# Pairing a minibinder with a strand of an ASCH domain-containing protein

The edge of a β-strand poses a chemical problem: its backbone offers hydrogen bonds, but water can satisfy those too, and the pattern repeats every two residues. A binder needs side chains that make one alignment worthwhile. The target here, an ASCH domain-containing protein, presented such a strand among nonpolar patches and charged loops.

The target sequence: MKAFAPGQRWTYRTRPGEETSTLLVLGRDQSAAGQVAVSIRIEDITLRPPIGGVVTDLMHAPIEETALEQSVTELLQEGLPLPGDLGSYEDWRLAFEKGDAGAFDLPLADTLDLIDRAAEHQPPSLEHPLFRKANVRIIASFGDEEEEPQPVRGQGRGGQA

The starting minibinder, 63 residues long: MKRYERIIVEIFKLGSPIPAEIYDAVLDENGNLIKLKKRKFGPIDEELSEEILDFVLEVFRNR

Folding the sequences together gives this model.
């Protein structure tokens, strides 16, 4: 069992092409329902969010402790100073305490794939009022009738359980 | 054999590189919603989120 603490820097099993990426542990939090989330900053990645551009340094992502345990490979450093601006983490933490937020329960590479999925459909119009207030990514696929398709699973705990 | 369509809708607060909510919907071959799962990761206006989902599902129903 790995004991995550703020200021730890770990390597992890990465997506192809991101082999130099490391993560910095920002904190460990437990919800009233007993979910344990580890908040991390991830460097040397390549995300293409729907707002455009490229994100190479994700300042905060909340990951369930067991999913992060399955992801990490080597502890490189401990006791590192944390970034000076933890606003995203602190905002998430307040929501997490209220049950209004959760954590990703997939191994980290799979979580990054989920965040970074290429859209198959763009919103019908970027001018529609709804899409001025939020960004949206849409992925669609087909299945056969022999068994009813199941919704995507992998988020068994979090604010939605 | 019936065909089903799965639609994943990831909704991001403006300025956020991670989704606040993800809907995982299954439609039958006539476009009727038969399963829906919602996952919440961060705070968002829930009325807005539901309006976005309804709009997306209507688009897929009418293709």
């Amino acid at each position: 069992m790995k004991a995550f603490a703020p200021g730890q820097r770990w390597t992890y099993r990465t997506r192809p092409g991101e082999e130099t990426s490391t993560l910095l542990v920002l904190g460990r939090d437990q919800s009233a329902a007993g979910q344990v989330a580890v908040s991390i900053r991830i460097e040397d990645i390549t995300l293409r969010p729907p707002i455009g551009g490229v994100v190479t340094d994700l300042m905060h992502a909340p990951i369930e402790e067991t999913a992060l345990e399955q992801s990490v490979t080597e502890l490189l450093q401990e006791g590192l100073p944390l970034p000076g601006d933890l606003g995203s983490y602190e905002d998430w933490r307040l929501a997490f305490e209220k049950g209004d937020a959760g954590a990703f329960d997939l191994p980290l590479a799979d979580t990054l794939d989920l965040i970074d999925r290429a859209a198959e459909h763009q919103p019908p119009s970027l001018e529609h009022p709804l899409f001025r207030k939020a960004n949206v990514r849409i992925i669609a696929s087909f299945g056969d009738e022999e068994e009813e398709p199941q919704p995507v699973r992998g988020q068994g705990r979090g604010g939605q359980a | 054999m019936k065909r089903y369509e799965r639609i994943i809708v990831e909704i991001f607060k403006l300025g956020s590189p991670i989704p606040a909510e993800i809907y995982d919907a299954v439609l039958d071959e006539n476009g009727n919603l038969i399963k829906l799962k919602k996952r919440k990761f961060g705070p968002i206006d829930e009325e807005l989120s539901e309006e976005i989902l309804d709009f997306v599902l209507e688009v897929f129903r009418n293709r």

All structures and binding effects were predicted by computation, and none was measured experimentally.

At the start, the binder's first strand paired with the target from N135 to G143. The following loop lay against target L58 and I115, a second loop reached target A103 and F104, and the helix covered target L130, F131 and I138. Each candidate carried substitutions in the current lead, the best binder up to that point.

## The paired strand and its flanking contacts

The first candidate changed Y to H at position 4 and F to Y at position 41, for a large predicted gain. Binder Y4 had made a backbone hydrogen bond with target G143 and rested against E148, whereas H4 only grazed G143. Binder Y41 kept the packing against target A103 and F104 and added hydrogen bonds to W92 and G102. These used its backbone, so they were not direct contacts of the new hydroxyl. Both substitutions were carried forward, their separate contributions unknown.

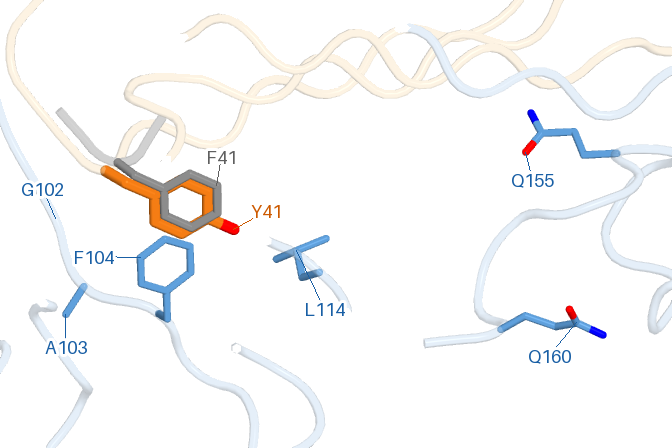
F to Y at position 41 near target G102, A103 and F104, with the old side chain gray, the new one orange and target residues blue. Throughout, dashed lines are the polar contacts of just the one model drawn; the description keeps to bonds found in a majority of the models.

Next came I to M at position 22 and E to Y at position 51. The predicted effect was strongly negative, and the binder could not be placed reliably. In the current lead, I22 touched target L114 and E51 touched target L130. Flexible methionine may have supported the strand less well than branched isoleucine, but either substitution could have been responsible.

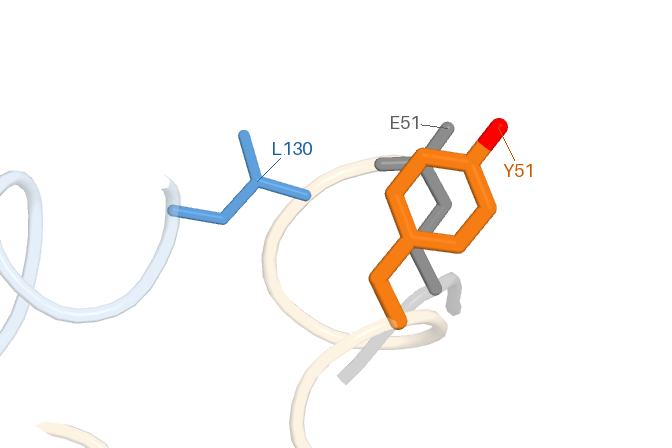
E to Y at position 51, beside target L130.

Changing E to L at position 5 and F to W at position 12 left predicted binding about unchanged. Binder L5 still lay against target F142. The larger ring of binder W12 reached target P49 and I115 but gave up R137, while binder P19 lost target I115. Contacts seemed to have been traded without net benefit, and the current lead stayed.

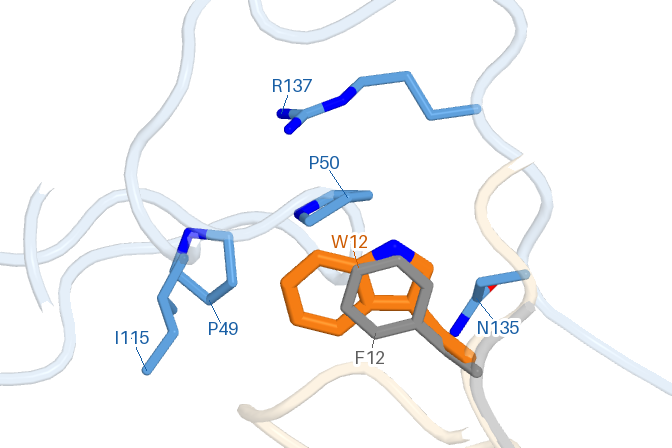
F to W at position 12, among target P49, P50, I115, N135 and R137.

A candidate with R to Q at position 39 and Y back to F at position 41 was far inferior by the score. Neither residue at binder position 39 had a steady partner, and F41 kept the hydrogen bonds and packing of Y41. A positive charge and a hydroxyl were gone, but the contacts did not explain the loss.

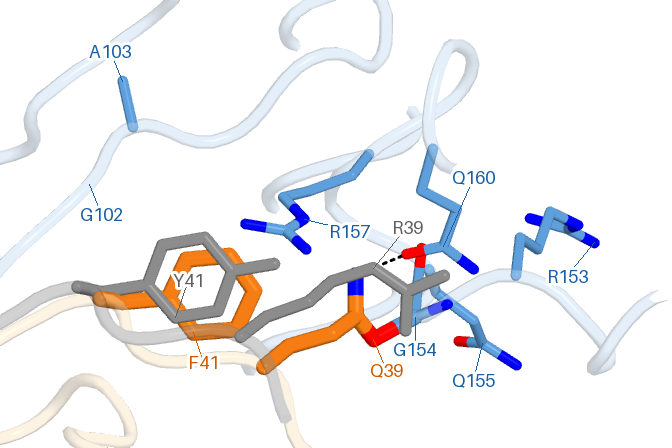
Y to F at position 41 and R to Q at position 39, with target G102, A103 and R153.

Three substitutions followed: E to Q at position 5, E to P at position 10 and V to Q at position 56. Predicted binding fell sharply, with no dependable arrangement of the complex. Binder E10 had held target R137 through both a salt bridge and backbone pairing, and proline has neither the charge nor an amide hydrogen. Binder Q56 also put a polar group where valine had met target I138. Either could have hurt, as could disturbing the contact between binder position 5 and target F142.

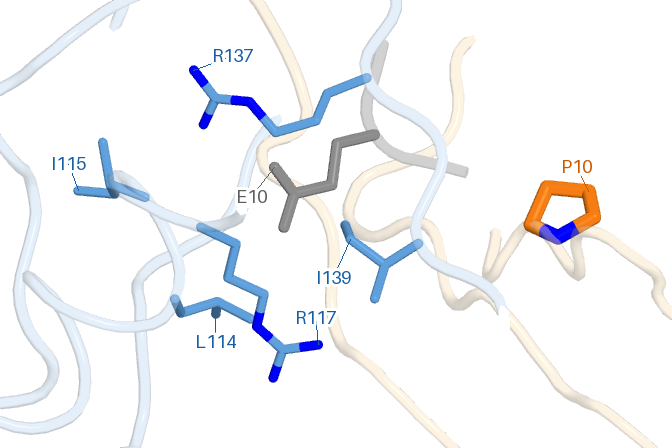
E to P at position 10, laid onto the earlier pose near target R117, R137 and I139.

## The loops and their charged surroundings

Combining G to L at position 15, I to E at position 22 and K to R at position 40 brought a large predicted loss and an uncertain placement. Binder G15 had skimmed target N135, and binder K40 had hydrogen-bonded to the backbone of target D100. Plausible costs included restricting a glycine-containing loop and putting a carboxylate where binder I22 had met nonpolar target L114.

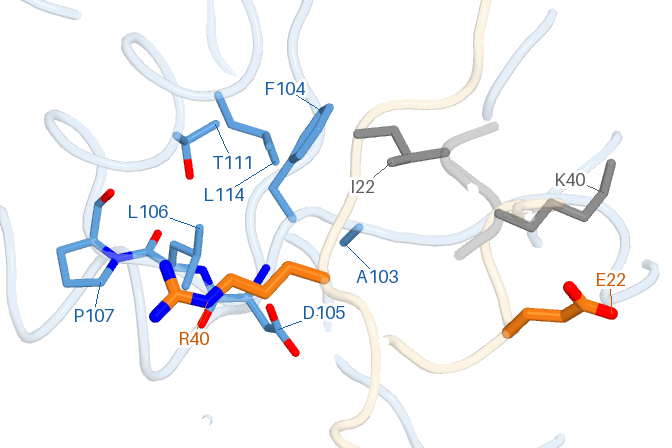
K to R at position 40 and I to E at position 22, overlaid on the earlier pose near target F104, D105 and L114.

The next candidate carried E to R at position 5, R to K at position 39 and G to R at position 42. Predicted binding improved. Binder R5 stayed against target F142, while binder K39 formed a salt bridge with target D105. Where glycine had only brushed target D100 and A101, binder R42 hydrogen-bonded to target H60 and S88 and leaned on W92. The new polar contacts may have helped, and all three substitutions entered the current lead.

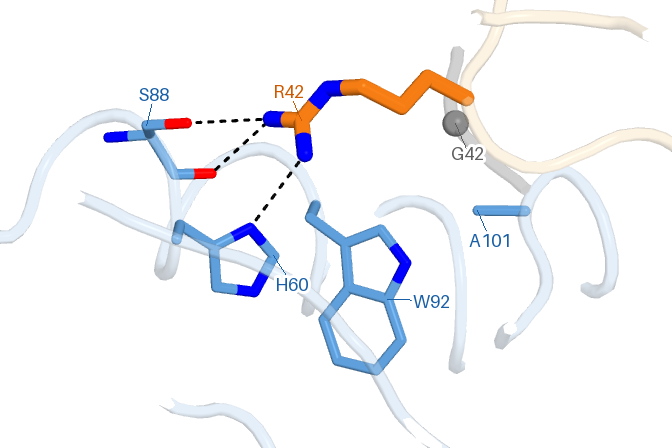
G to R at position 42, with target H60, S88, W92 and A101.

Then came E to D at position 10, R back to G at position 42 and S to A at position 49, a combination superior by the score. Binder D10 kept the salt bridge and backbone pairing with target R137 and added a bridge to R117, though it no longer touched I139. The shorter acid apparently sat well between the two arginines. Binder A49, like the serine before it, had no steady partner, and the hydrogen bonds of R42 proved dispensable in this combination. This candidate became the current lead.

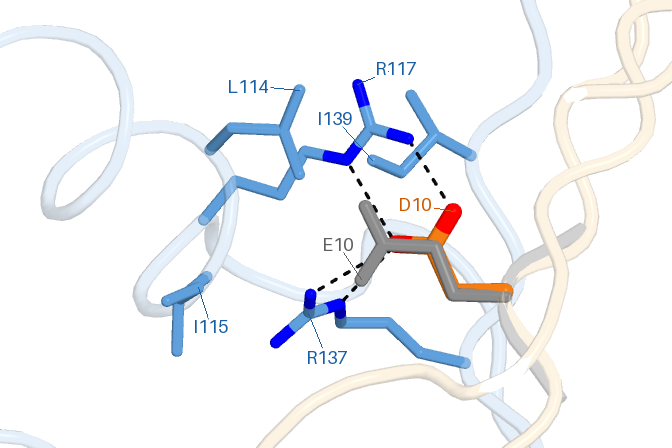
E to D at position 10, with target R117, R137 and I139.

With G to N at position 15 and S to K at position 16, predicted binding was greatly reduced, and no trustworthy pose emerged. Both original residues had only brushed target I51, with the glycine also near target N135, so lost contacts explained little. The loop may have needed small residues to make its turn.

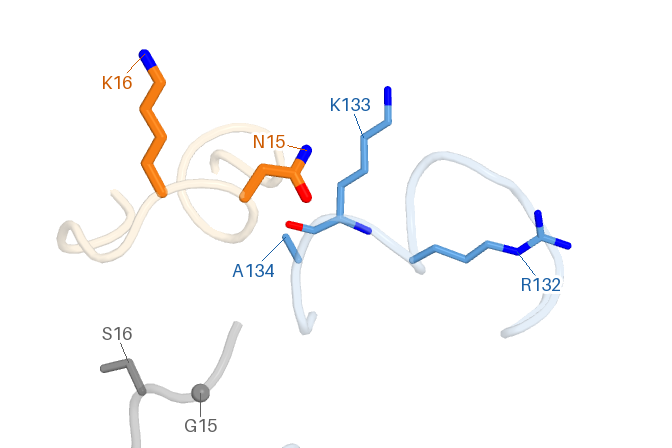
G to N at position 15 and S to K at position 16, placed on the earlier pose near target R132, K133 and A134.

The predicted effect of I to V at position 34 and K to R at position 40 was roughly neutral. Binder position 34 made no lasting target contact either way. Binder R40 preserved lysine's salt bridge to target D100 and its hydrogen bonds with D100 and G102, adding contact with A101. Either positive side chain seemed to serve, and the substitutions were not retained.

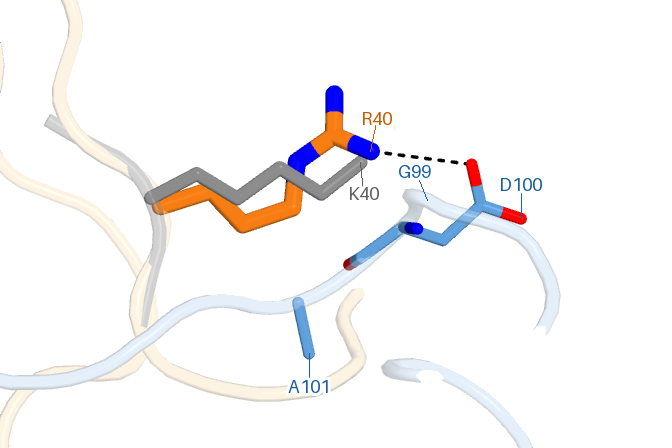
K to R at position 40, beside target G99, D100 and A101.

## The helix and the alignment of the strand

Another candidate changed G to A at position 42, E to R at position 51 and F to M at position 60. It was far inferior by the score. The first two positions kept similar contacts, but binder M60 left target H121 and I138 to lie along A140, S141 and F142. The binder shifted, losing its original backbone pairing with target R137, I139 and S141. The aromatic ring may have helped anchor that alignment, although it was not tested alone.

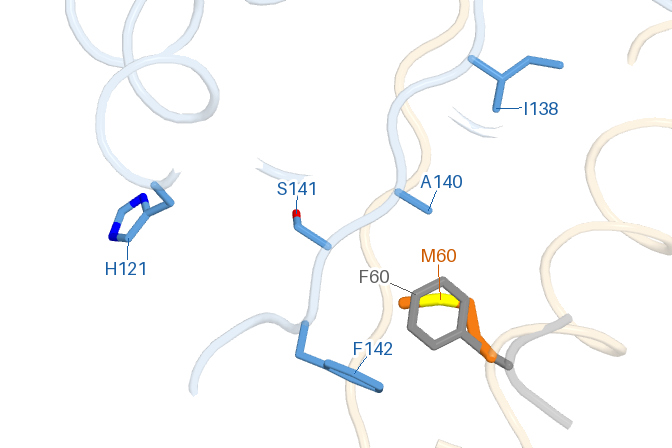
F to M at position 60, with target H121, I138, A140, S141 and F142.

Substituting I to V at position 7 and D to S at position 10 produced a large predicted loss. Neutral serine could not keep the salt bridges to target R117 and R137, and the strand slid by two residues. Binder R6, I8 and S10 now paired with target G143, S141 and I139, respectively, while binder V7 met target F142. This suggested that the acid had helped select one alignment along a repetitive backbone.

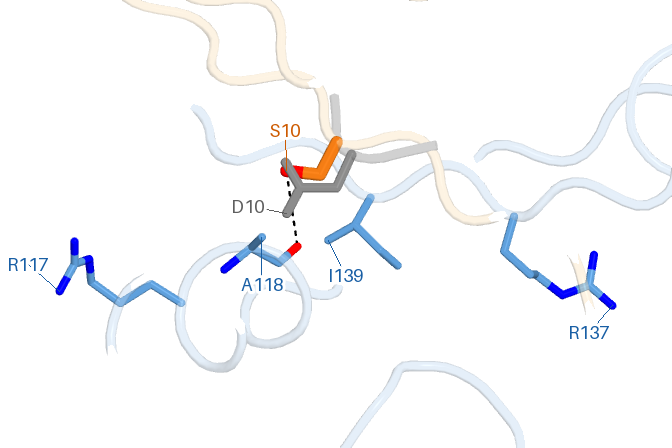
D to S at position 10, with target R117, A118, R137 and I139.

For H to Y at position 4, D to E at position 10 and F to Y at position 12, the predicted effect was strongly negative. Binder Y4 matched histidine, which by now paired with target G143 and touched E145. Binder E10 lacked the bridge to target R117, and binder Y12 exchanged packing against target R137 for a hydrogen bond. The cost may have arisen around these arginines.

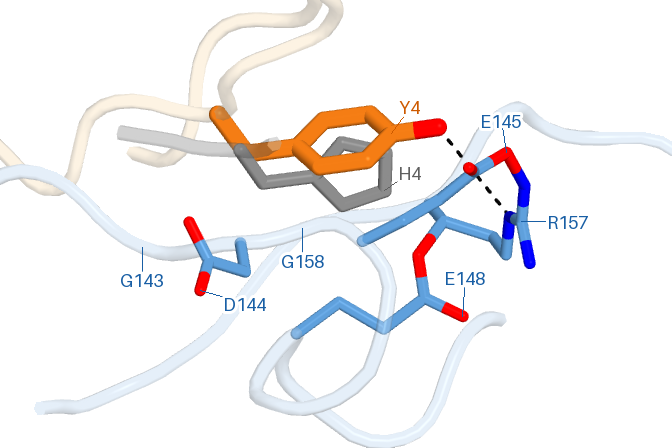
H to Y at position 4, near target G143, D144, E145 and E148.

## The nonpolar patches and the strand beside them

A candidate combining F to Y at position 12, I to K at position 18 and Y to N at position 41 had much reduced predicted binding and no reliable placement. Binder I18 had nestled against target L58 and I115, an unfavorable setting for a charge. Binder N41 lacked the ring that had covered target A103 and F104. Both patches probably suffered, obscuring any effect of the hydroxyl on binder Y12.

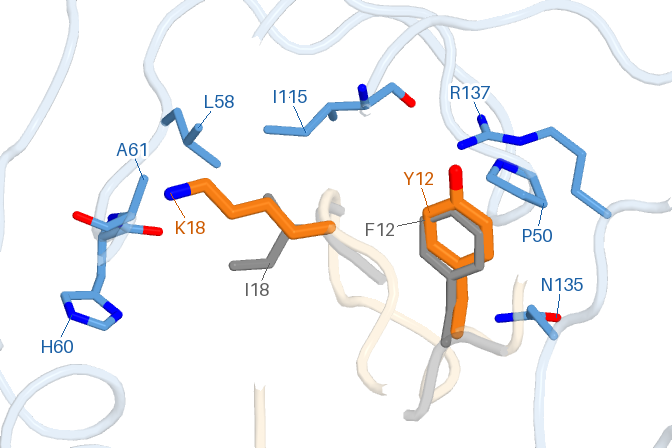
F to Y at position 12 and I to K at position 18, laid onto the earlier pose near target P50, L58, I115 and R137.

Changing R to L at position 5, D to E at position 10 and K to R at position 39 gave a large predicted loss. Binder L5 still met target F142, and binder R39 still bridged to target D105. Binder E10 gained target I139 but lost R117, while binder F60 lost target H121. These modest differences offered only a partial explanation.

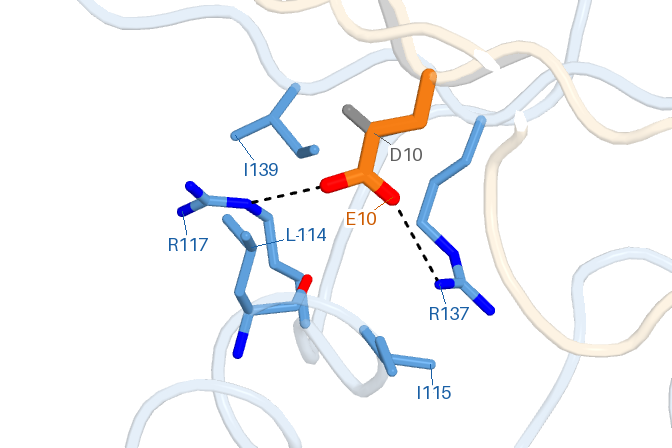
D to E at position 10, with target R117, R137 and I139.

With I to Y at position 18 and I to T at position 52, the candidate was far inferior by the score, and its pose was unresolved. Tyrosine may have been too bulky for isoleucine's place against target L58 and I115. Threonine offered less nonpolar surface where binder I52 had covered target L130 and V136.

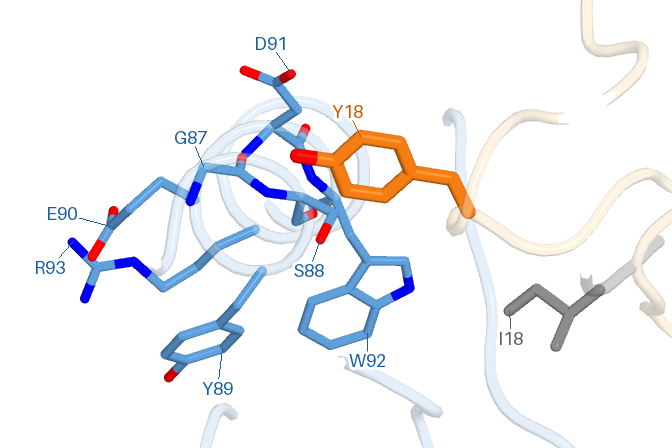
I to Y at position 18, overlaid on the earlier pose with target G87 through R93.

Next were I to T at position 8, D to E at position 10 and S to D at position 16. Predicted binding dropped steeply. Binder T8 retained backbone pairing with target I139, and binder D16 lost only a faint touch on target I51. This time binder E10 bridged to both target R117 and R137, so a missing salt bridge could not account for every loss involving glutamate. The contacts left this outcome unexplained.

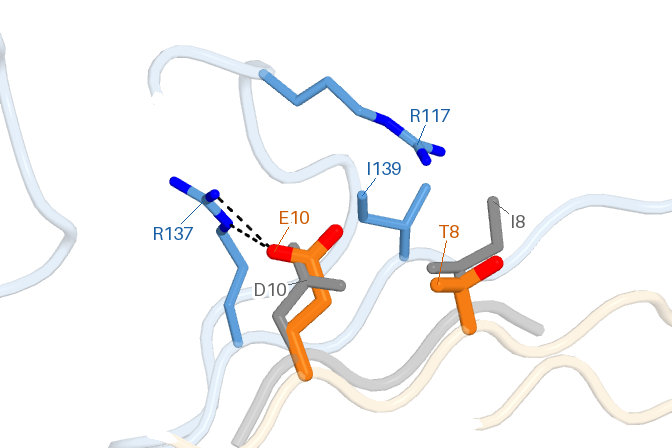
D to E at position 10 and I to T at position 8, with target R117, R137 and I139.

Together, I to L at position 7, L to K at position 14 and P to W at position 43 had a negative predicted effect. Yet each gained contacts: binder L7 settled against target I138 and A140, binder K14 hydrogen-bonded to target F131 and K133, and binder W43 extended over target D100 and A101. Meanwhile, binder K40 and Y41 lost their backbone bonds to target G102, which paired with binder G42 instead, and Y41 lost its bond to target W92. That rearrangement may have outweighed the additions.

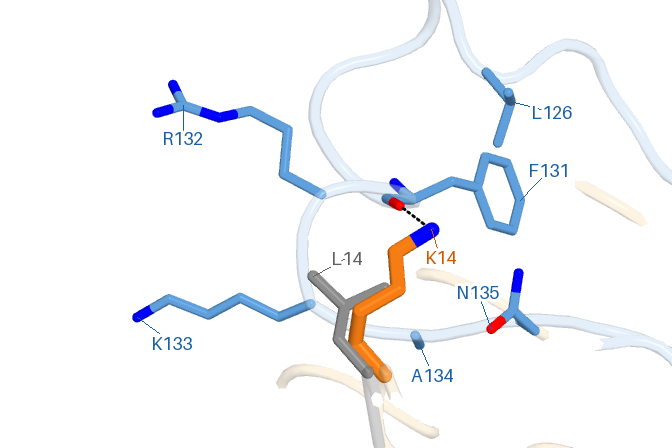
L to K at position 14, near target F131, R132, K133 and A134.

## The whole interface

The best design was the eighth candidate, far superior to the start by the score and with a confidently predicted interface. It differed from the starting binder in carrying H4, R5, D10, K39, Y41 and A49.

Its sequence: MKRHRRIIVDIFKLGSPIPAEIYDAVLDENGNLIKLKKKKYGPIDEELAEEILDFVLEVFRNR

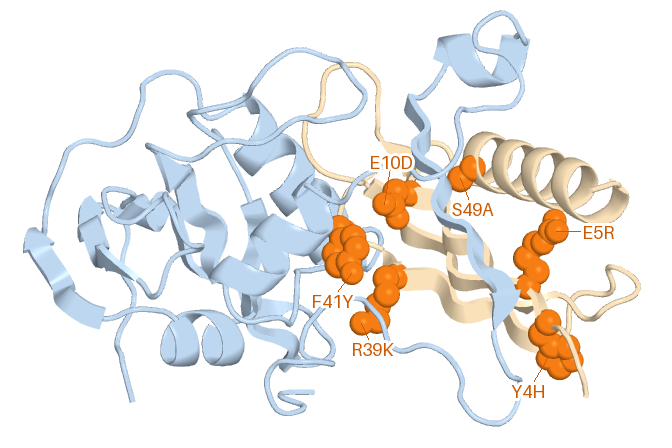
The whole final complex, with the target pale blue, the binder pale orange and side chains that differ from the start as orange spheres.

The predictions favored a binder strand whose positions 4, 6, 8, 10 and 12 paired with target G143, S141, I139, R137 and N135. On that strand, they favored aspartate at 10, facing target R117 and R137, and an aromatic ring at 12, against target P50. Positive side chains at binder positions 39 and 40 complemented target D105 and D100, while binder Y41 covered target A103 and F104. Nonpolar binder residues I18, I22, I52, F55, V56 and F60 completed the interface.

Because substitutions always came in groups, individual preferences remained inferences. The predictions argued against proline or serine at binder position 10, charged or polar replacements on the nonpolar patches, and larger residues at binder positions 15 and 16. Extra contacts brought no predicted gain when the existing backbone pairing was disrupted.